Biochemist: The target is a VapC family toxin from a bacterial type II toxin-antitoxin system: MCWLICCANIPAVAWFDALHEDEELAVSGYVVMELIQGCRNKAEQDRVQRELATYGVVWLSSTDCDQALDVFATYRFSHNAGVLDVLIGQTAVALGVPLHTFNQRHYSFIPGVQTIQPYTKSG

The starting nanobody, numbered sequentially along its chain, is: DVQLVESGGGVVQPGGSLRLSCVASGYTSSIAVAGWYRQAPGKEREKVAHIYKAGKAGYADSAKGRFTISRDESKNTVYLQMNSLRPEDTAAYYCRAIMSYNPTIYWGQGTLVTVSS

The predicted pose of the binder on its target:
């Protein structure tokens, strides 16, 4: 059975795409921004954007952004909440789907988010 | 609010063809990803096909080679061309979509496809 997947990082997206060609993905625009932020140069950015260009990119509504602001303000100092992490987590909440990530602690404080590790890493 | 309305279902003989349409209306942005699902009586709903904004498509094994998903951005419409239909394709067919803004999963009400002699 193939369901909509929300992924928090490129290893999770690549893992799902490689495993199941018939799987359905939605990629948060905030994930794309985070991946670009991590690129060391324009060539890496171009590769990331080419890899993700075929997938649907989604953005929060203004109502969801208001909710993300409330979450960020509530947890900024208690949990060192990151701006993009909150926006990514709110995307999974808005879709009603689990967030696939290797960084589950980055999102666990967000009300309504459920995290799943894409696969078990060795060691 | 966004509404998805399917059409094009009907009764057809084995080996026949149908073209399903799904029109998105209401407050709309572009469709980020759309899909067709089906549910036969007594069975779970299953994916048939999906298509991304850029046109990349994927198919369930049961649909490969027989069905084609496509989209017309100007009409905010997603299509499923079904060829070489078999009795086991009999089901209610549902359109599903996620818009680029407001990432809620939207479903249509369904259109019935019956393949029988």
């Amino acid at each position: 059975m193939c369901w909509l997947i929300c992924c928090a990082n490129i290893p999770a997206v690549a893992w799902f795409d490689a495993l199941h060609e018939d799987e359905e993905l939605a990629v948060s625009g905030y994930v794309v921004m985070e991946l670009i932020q991590g690129c060391r140069n324009k060539a890496e950015q171009d590769r990331v954007q080419r890899e993700l260009a075929t997938y649907g990119v989604v953005w929060l509504s203004s109502t969801d952004c208001d909710q993300a602001l409330d979450v960020f303000a509530t947890y900024r100092f208690s949990h060192n909440a990151g701006v993009l992490d909150v926006l990514i987590g709110q995307t999974a909440v808005a879709l009603g789907v689990p967030l696939h990530t290797f960084n589950q602690r980055h999102y666990s404080f967000i009300p309504g988010v459920q995290t799943i590790q894409p696969y078990t890493k060795s060691g | 609010d966004v509404q998805l309305v399917e059409s094009g279902g009907g009764v057809v003989q084995p080996g026949g063809s149908l073209r399903l349409s799904c029109v998105a209306s209401g407050y709309t942005s572009s469709i980020a990803v759309a899909g067709w699902y089906r549910q036969a009586p007594g069975k779970e709903r299953e994916k048939v096909a999906h298509i991304y904004k850029a046109g990349k498509a994927g198919y369930a094994d049961s649909a490969k080679g027989r069905f084609t998903i496509s989209r017309d951005e100007s009409k905010n419409t997603v299509y499923l061309q079904m060829n070489s239909l078999r009795p086991e394709d009999t089901a209610a067919y549902y359109c599903r979509a996620i818009m680029s803004y407001n990432p809620t999963i939207y479903w249509g009400q369904g259109t019935l496809v019956t393949v029988s002699s």

Structural biologist: The structures and binding effects are all model predictions, so experiments might show otherwise.

Biochemist: The first round changes the binder's A to R at position 32 and R to K at position 96. Tighter or looser?

Structural biologist: Far looser, by prediction. Originally A32 rests on target G56, and R96 forms a salt bridge with target E24. The variant has no reliable placement; crowding or a shortened reach could be responsible.

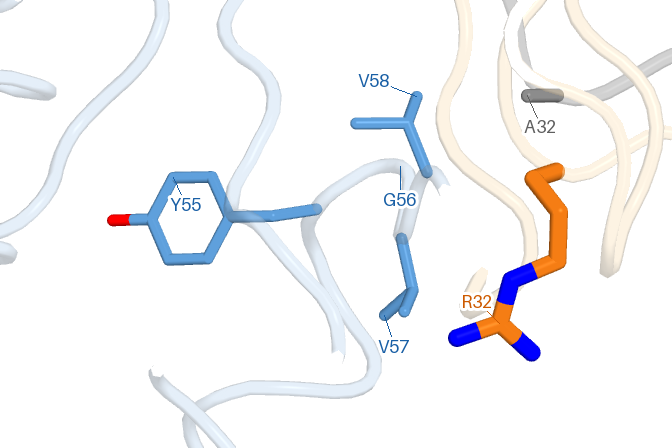
A to R at position 32 near target G56, with the old side chain gray, the new orange and target residues blue. Each close-up shows one of several predicted models, with close polar atoms joined by dashes; some don't hold up in repeat predictions, and the text doesn't count them.

Biochemist: Your verdict on Y to F at position 52 with P to F at position 103?

Structural biologist: Very unfavourable; predicted binding plunges, leaving no clear pose. Phenylalanine lacks the hydroxyl that Y52 offers the backbone of target E23 and L25, and may overfill proline's place against target V58, W59, L60 and L95.

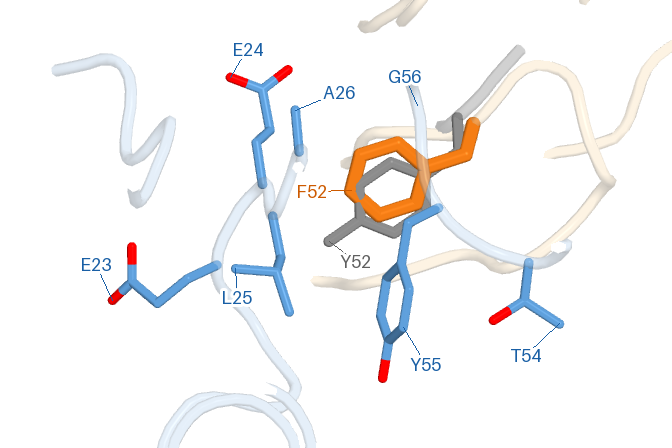
Y to F at position 52, near target E23 and L25.

Biochemist: Which way does affinity move with Y to M at position 52 and S to D at position 100?

Structural biologist: Downward, the model suggests, with the pose uncertain. Methionine gives up the hydroxyl and the ring lying against target L25 and Y55. Aspartate adds charge where the binder's backbone pairs with target W59.

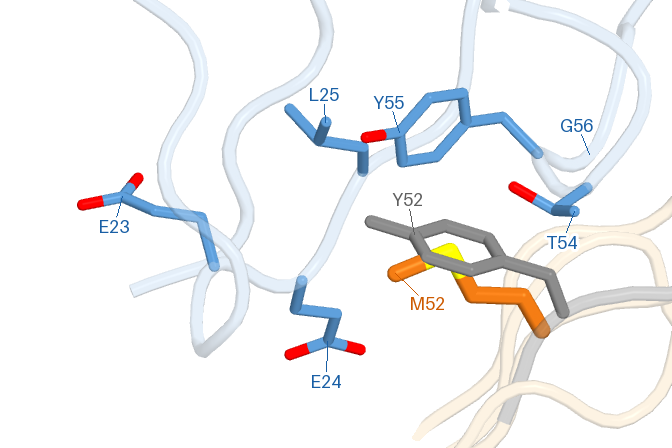
Y to M at position 52, near target L25 and Y55.

Biochemist: How do Y to S at position 52 and M to A at position 99 affect the bound state?

Structural biologist: It is predicted to be greatly destabilised, without a convincing pose. Serine's hydroxyl probably cannot reach as far as tyrosine's. M99 only grazes target V58, though its loss may contribute.

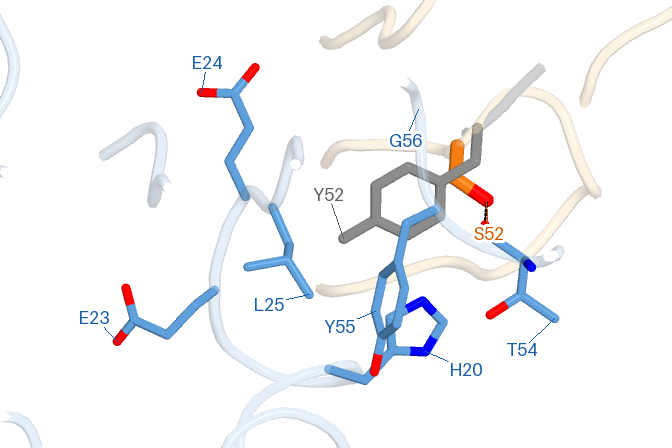
Y to S at position 52, near target E23, L25 and Y55.

Biochemist: Do K to R at position 56 and S to T at position 100 tighten or loosen binding?

Structural biologist: They tighten predicted binding, and both enter the parent sequence. Arginine trades lysine's salt bridge with target D17 for hydrogen bonds to target T54 and Y55, lying against both. Threonine keeps the backbone bond to target W59, and its branching may favour an extended chain.

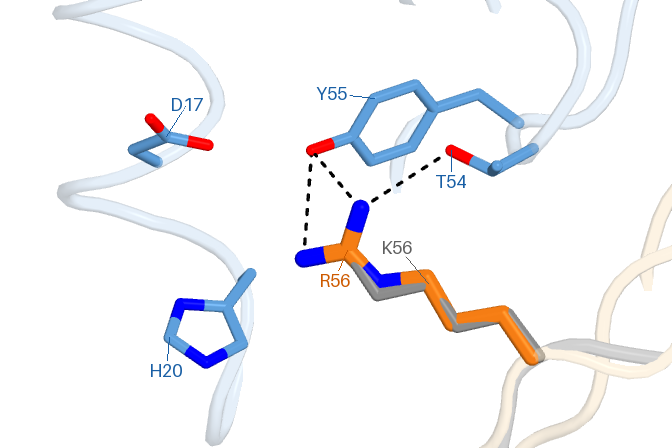
K to R at position 56, near target D17, T54 and Y55.

Biochemist: How do you judge A to H at position 32 with G to Y at position 35?

Structural biologist: Strongly unfavourable in the model, which cannot place the binder confidently. A32 meets target G56 and G35 skims target E24, so rings may not fit there.

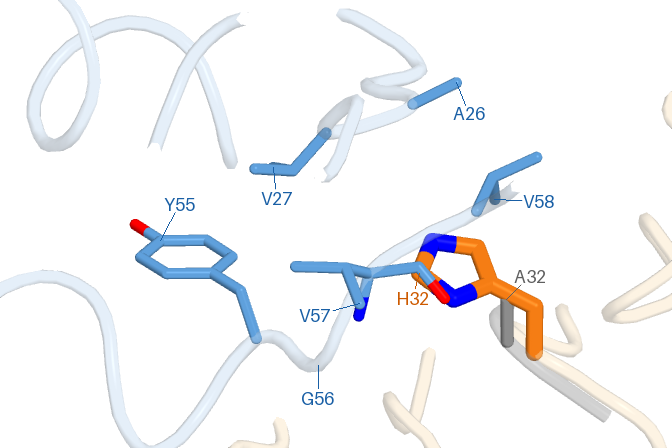
A to H at position 32, near target G56 and V57.

Biochemist: Where does affinity go with I to F at position 98 and T to N at position 100?

Structural biologist: Down, by prediction. F98 keeps target C2 and L95 and adds A26 and V58, while N100 retains the backbone bond. Contacts appear elsewhere too, but binder P103 stops packing against target V58 and W59, perhaps displaced by the ring.

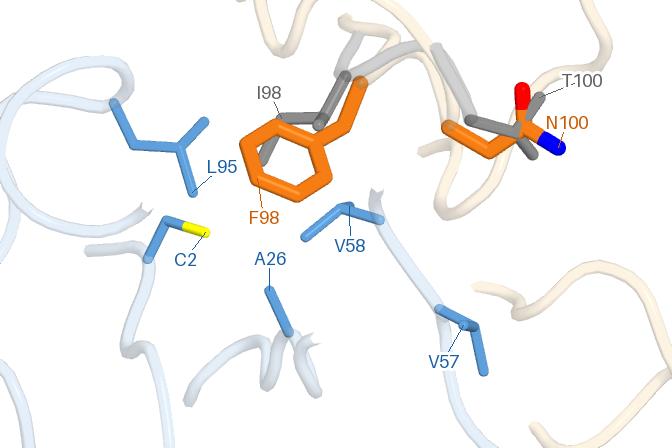
I to F at position 98 and T to N at position 100, near target A26, V58 and L95.

Biochemist: What happens to the complex with A to G at position 32 and Y to F at position 52?

Structural biologist: The modelled complex is severely destabilised, its geometry unresolved. The binder loses a methyl beside target G56 and the hydroxyl bonding to target E23 and L25. Either could matter.

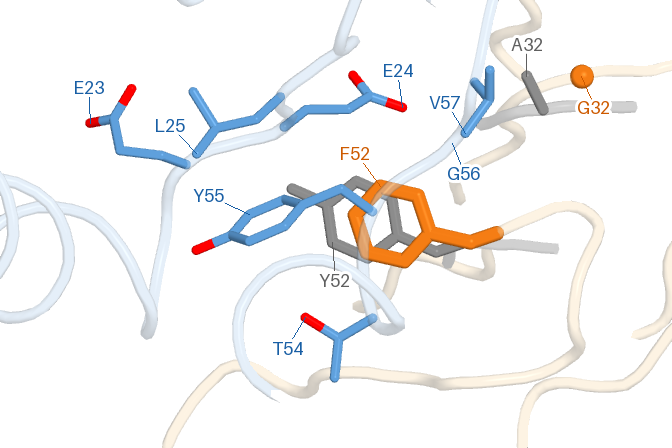
Y to F at position 52 and A to G at position 32, near target L25 and G56.

Biochemist: Is binding tighter or looser with A to S at position 54 and P to A at position 103?

Structural biologist: Tighter, as computed, so both join the parent sequence. Serine turns a glancing contact into packing and a hydrogen bond with target T54's backbone. A103 covers less than proline but keeps target V58 and L95, and its backbone bond moves from target L95 to W59. Alanine has the amide hydrogen that proline lacks, which may improve strand pairing.

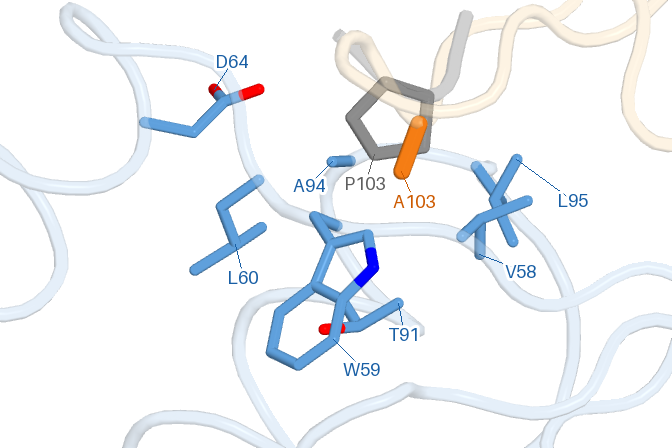
P to A at position 103, near target V58, W59 and L95.

Biochemist: Your verdict on R to Y at position 96 with I to F at position 98?

Structural biologist: Very unfavourable; predicted binding falls steeply and no dependable pose emerges. Tyrosine cannot replace the salt bridge to target E24, and phenylalanine may crowd isoleucine's site among target L4, V58 and L95.

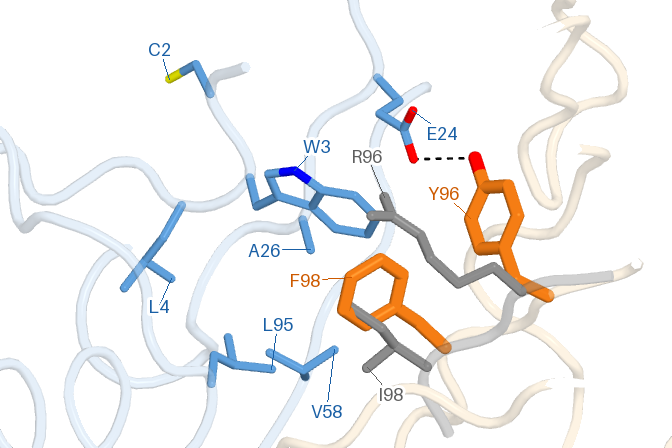
I to F at position 98 and R to Y at position 96, near target E24 and L95.

Biochemist: Which way do H to Y at position 50 and I to L at position 98 shift affinity?

Structural biologist: Downward, in the prediction. Y50 still meets target D22 and E24 and adds a hydrogen bond to target E21's backbone. However, L98 loses target L4 and binder A103 loses target V58, so poorer hydrophobic packing may outweigh that bond.

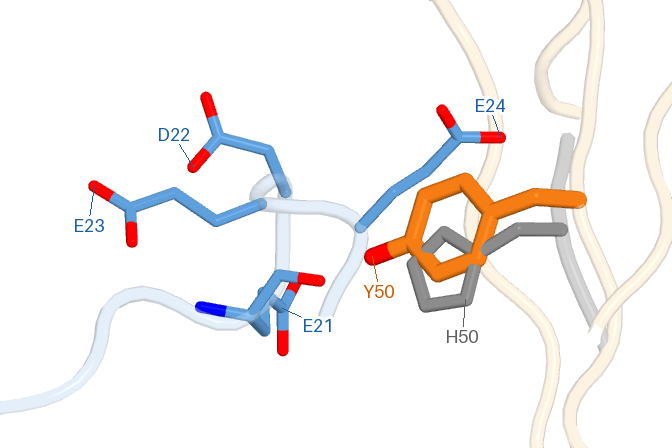
H to Y at position 50, near target E21, D22 and E24.

Biochemist: How does the bound state respond to Y to F at position 52 with R to H at position 56?

Structural biologist: It is predicted to be destabilised. H56 touches target T54 as arginine does. F52 lies against target L25, T54 and Y55 but loses the hydrogen bond to L25's backbone, a plausible cause.

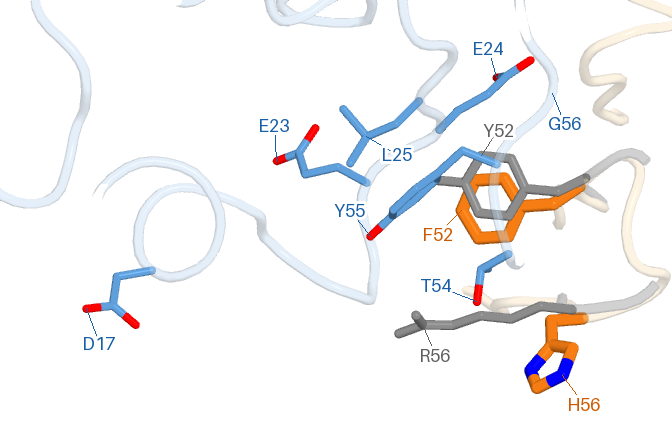
Y to F at position 52 and R to H at position 56, near target L25 and T54.

Biochemist: Tighter or looser with R to I at position 56 and T to R at position 104?

Structural biologist: Neither; predicted binding is about level, and the parent sequence stays. I56 keeps the contact with target T54. R104 turns marginal contacts into a salt bridge with target D64 and packing against A94, while binder Y101 loses target W59. These changes may cancel.

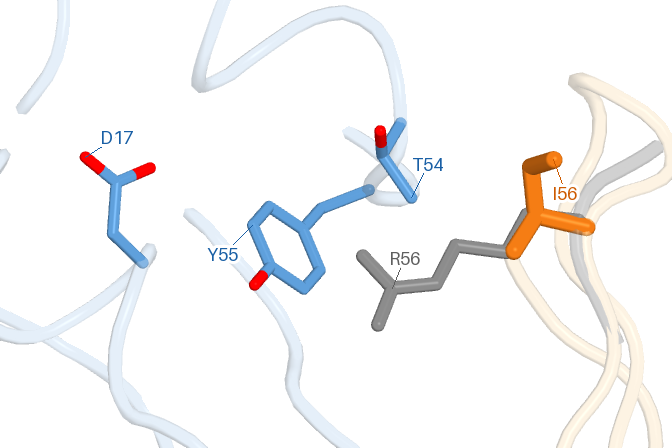
R to I at position 56, near target T54.

Biochemist: How do you rate M to W at position 99 with N to Y at position 102?

Structural biologist: Very unfavourable for computed binding. Position 99 still only brushes target V58, Y102 gains fuller contact with target S61, and binder Y101 loses target W59. That hardly explains so large a drop.

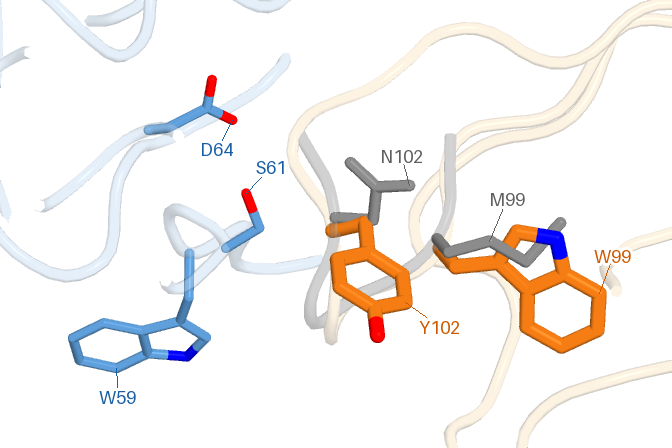
N to Y at position 102 and M to W at position 99, near target W59 and S61.

Biochemist: Where do V to K at position 33 and R to T at position 56 take affinity?

Structural biologist: Sharply down, by prediction, with no trustworthy pose. V33 rests against target E24, and R56 against target T54. Despite the nearby acid, lysine may be too long or too costly to bury.

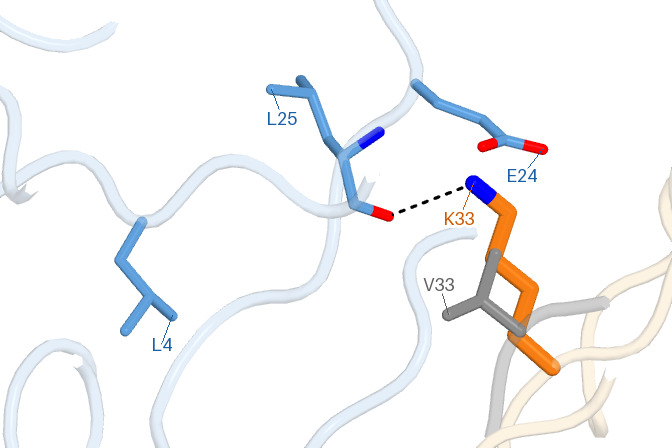
V to K at position 33, near target E24.

Biochemist: What do V to I at position 33 and R to T at position 56 do to the bound state?

Structural biologist: They stabilise it in the model, and both are kept. Position 33 moves from target E24 to A26 and G56, while T56 stays against target T54. Only position 33 differs from the previous round, so isoleucine is much preferred to lysine, probably because it suits that nonpolar patch.

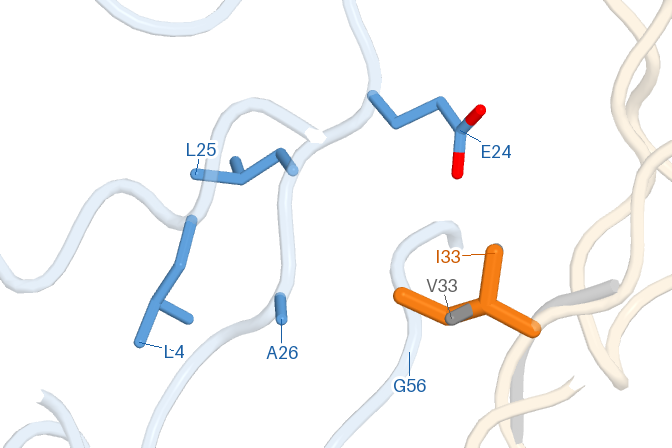
V to I at position 33, near target E24, A26 and G56.

Biochemist: Which design is best overall?

Structural biologist: That one, carrying I33, S54, T56, T100 and A103. It is predicted to bind far better than the start, with moderate confidence in its interface: DVQLVESGGGVVQPGGSLRLSCVASGYTSSIAIAGWYRQAPGKEREKVAHIYKSGTAGYADSAKGRFTISRDESKNTVYLQMNSLRPEDTAAYYCRAIMTYNATIYWGQGTLVTVSS

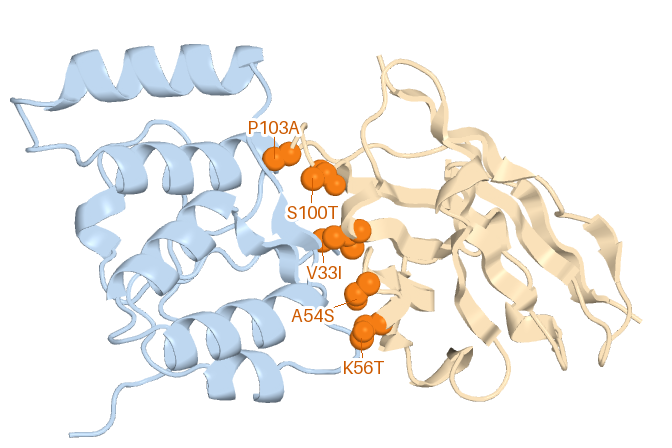
The final complex, with the target pale blue, the binder pale orange and side chains differing from the start as orange spheres.

Biochemist: So what does this target want from a binder?

Structural biologist: The predictions favour hydrogen bonds to its exposed backbone: binder Y52 to target L25, S54 to target T54, and the backbones of T100 and A103 to target W59. They favour keeping binder R96 and Y37 against the target's acidic E24, and isoleucines at 33 and 98 against target A26 and L95 respectively. Binder position 56 accepts several side chains beside target T54.

They discourage replacing binder Y52 or A32, putting lysine at 33, and adding aromatic bulk at 35, 98, 99, 102 or 103. Since the mutations come in pairs, most of these individual preferences remain inferences.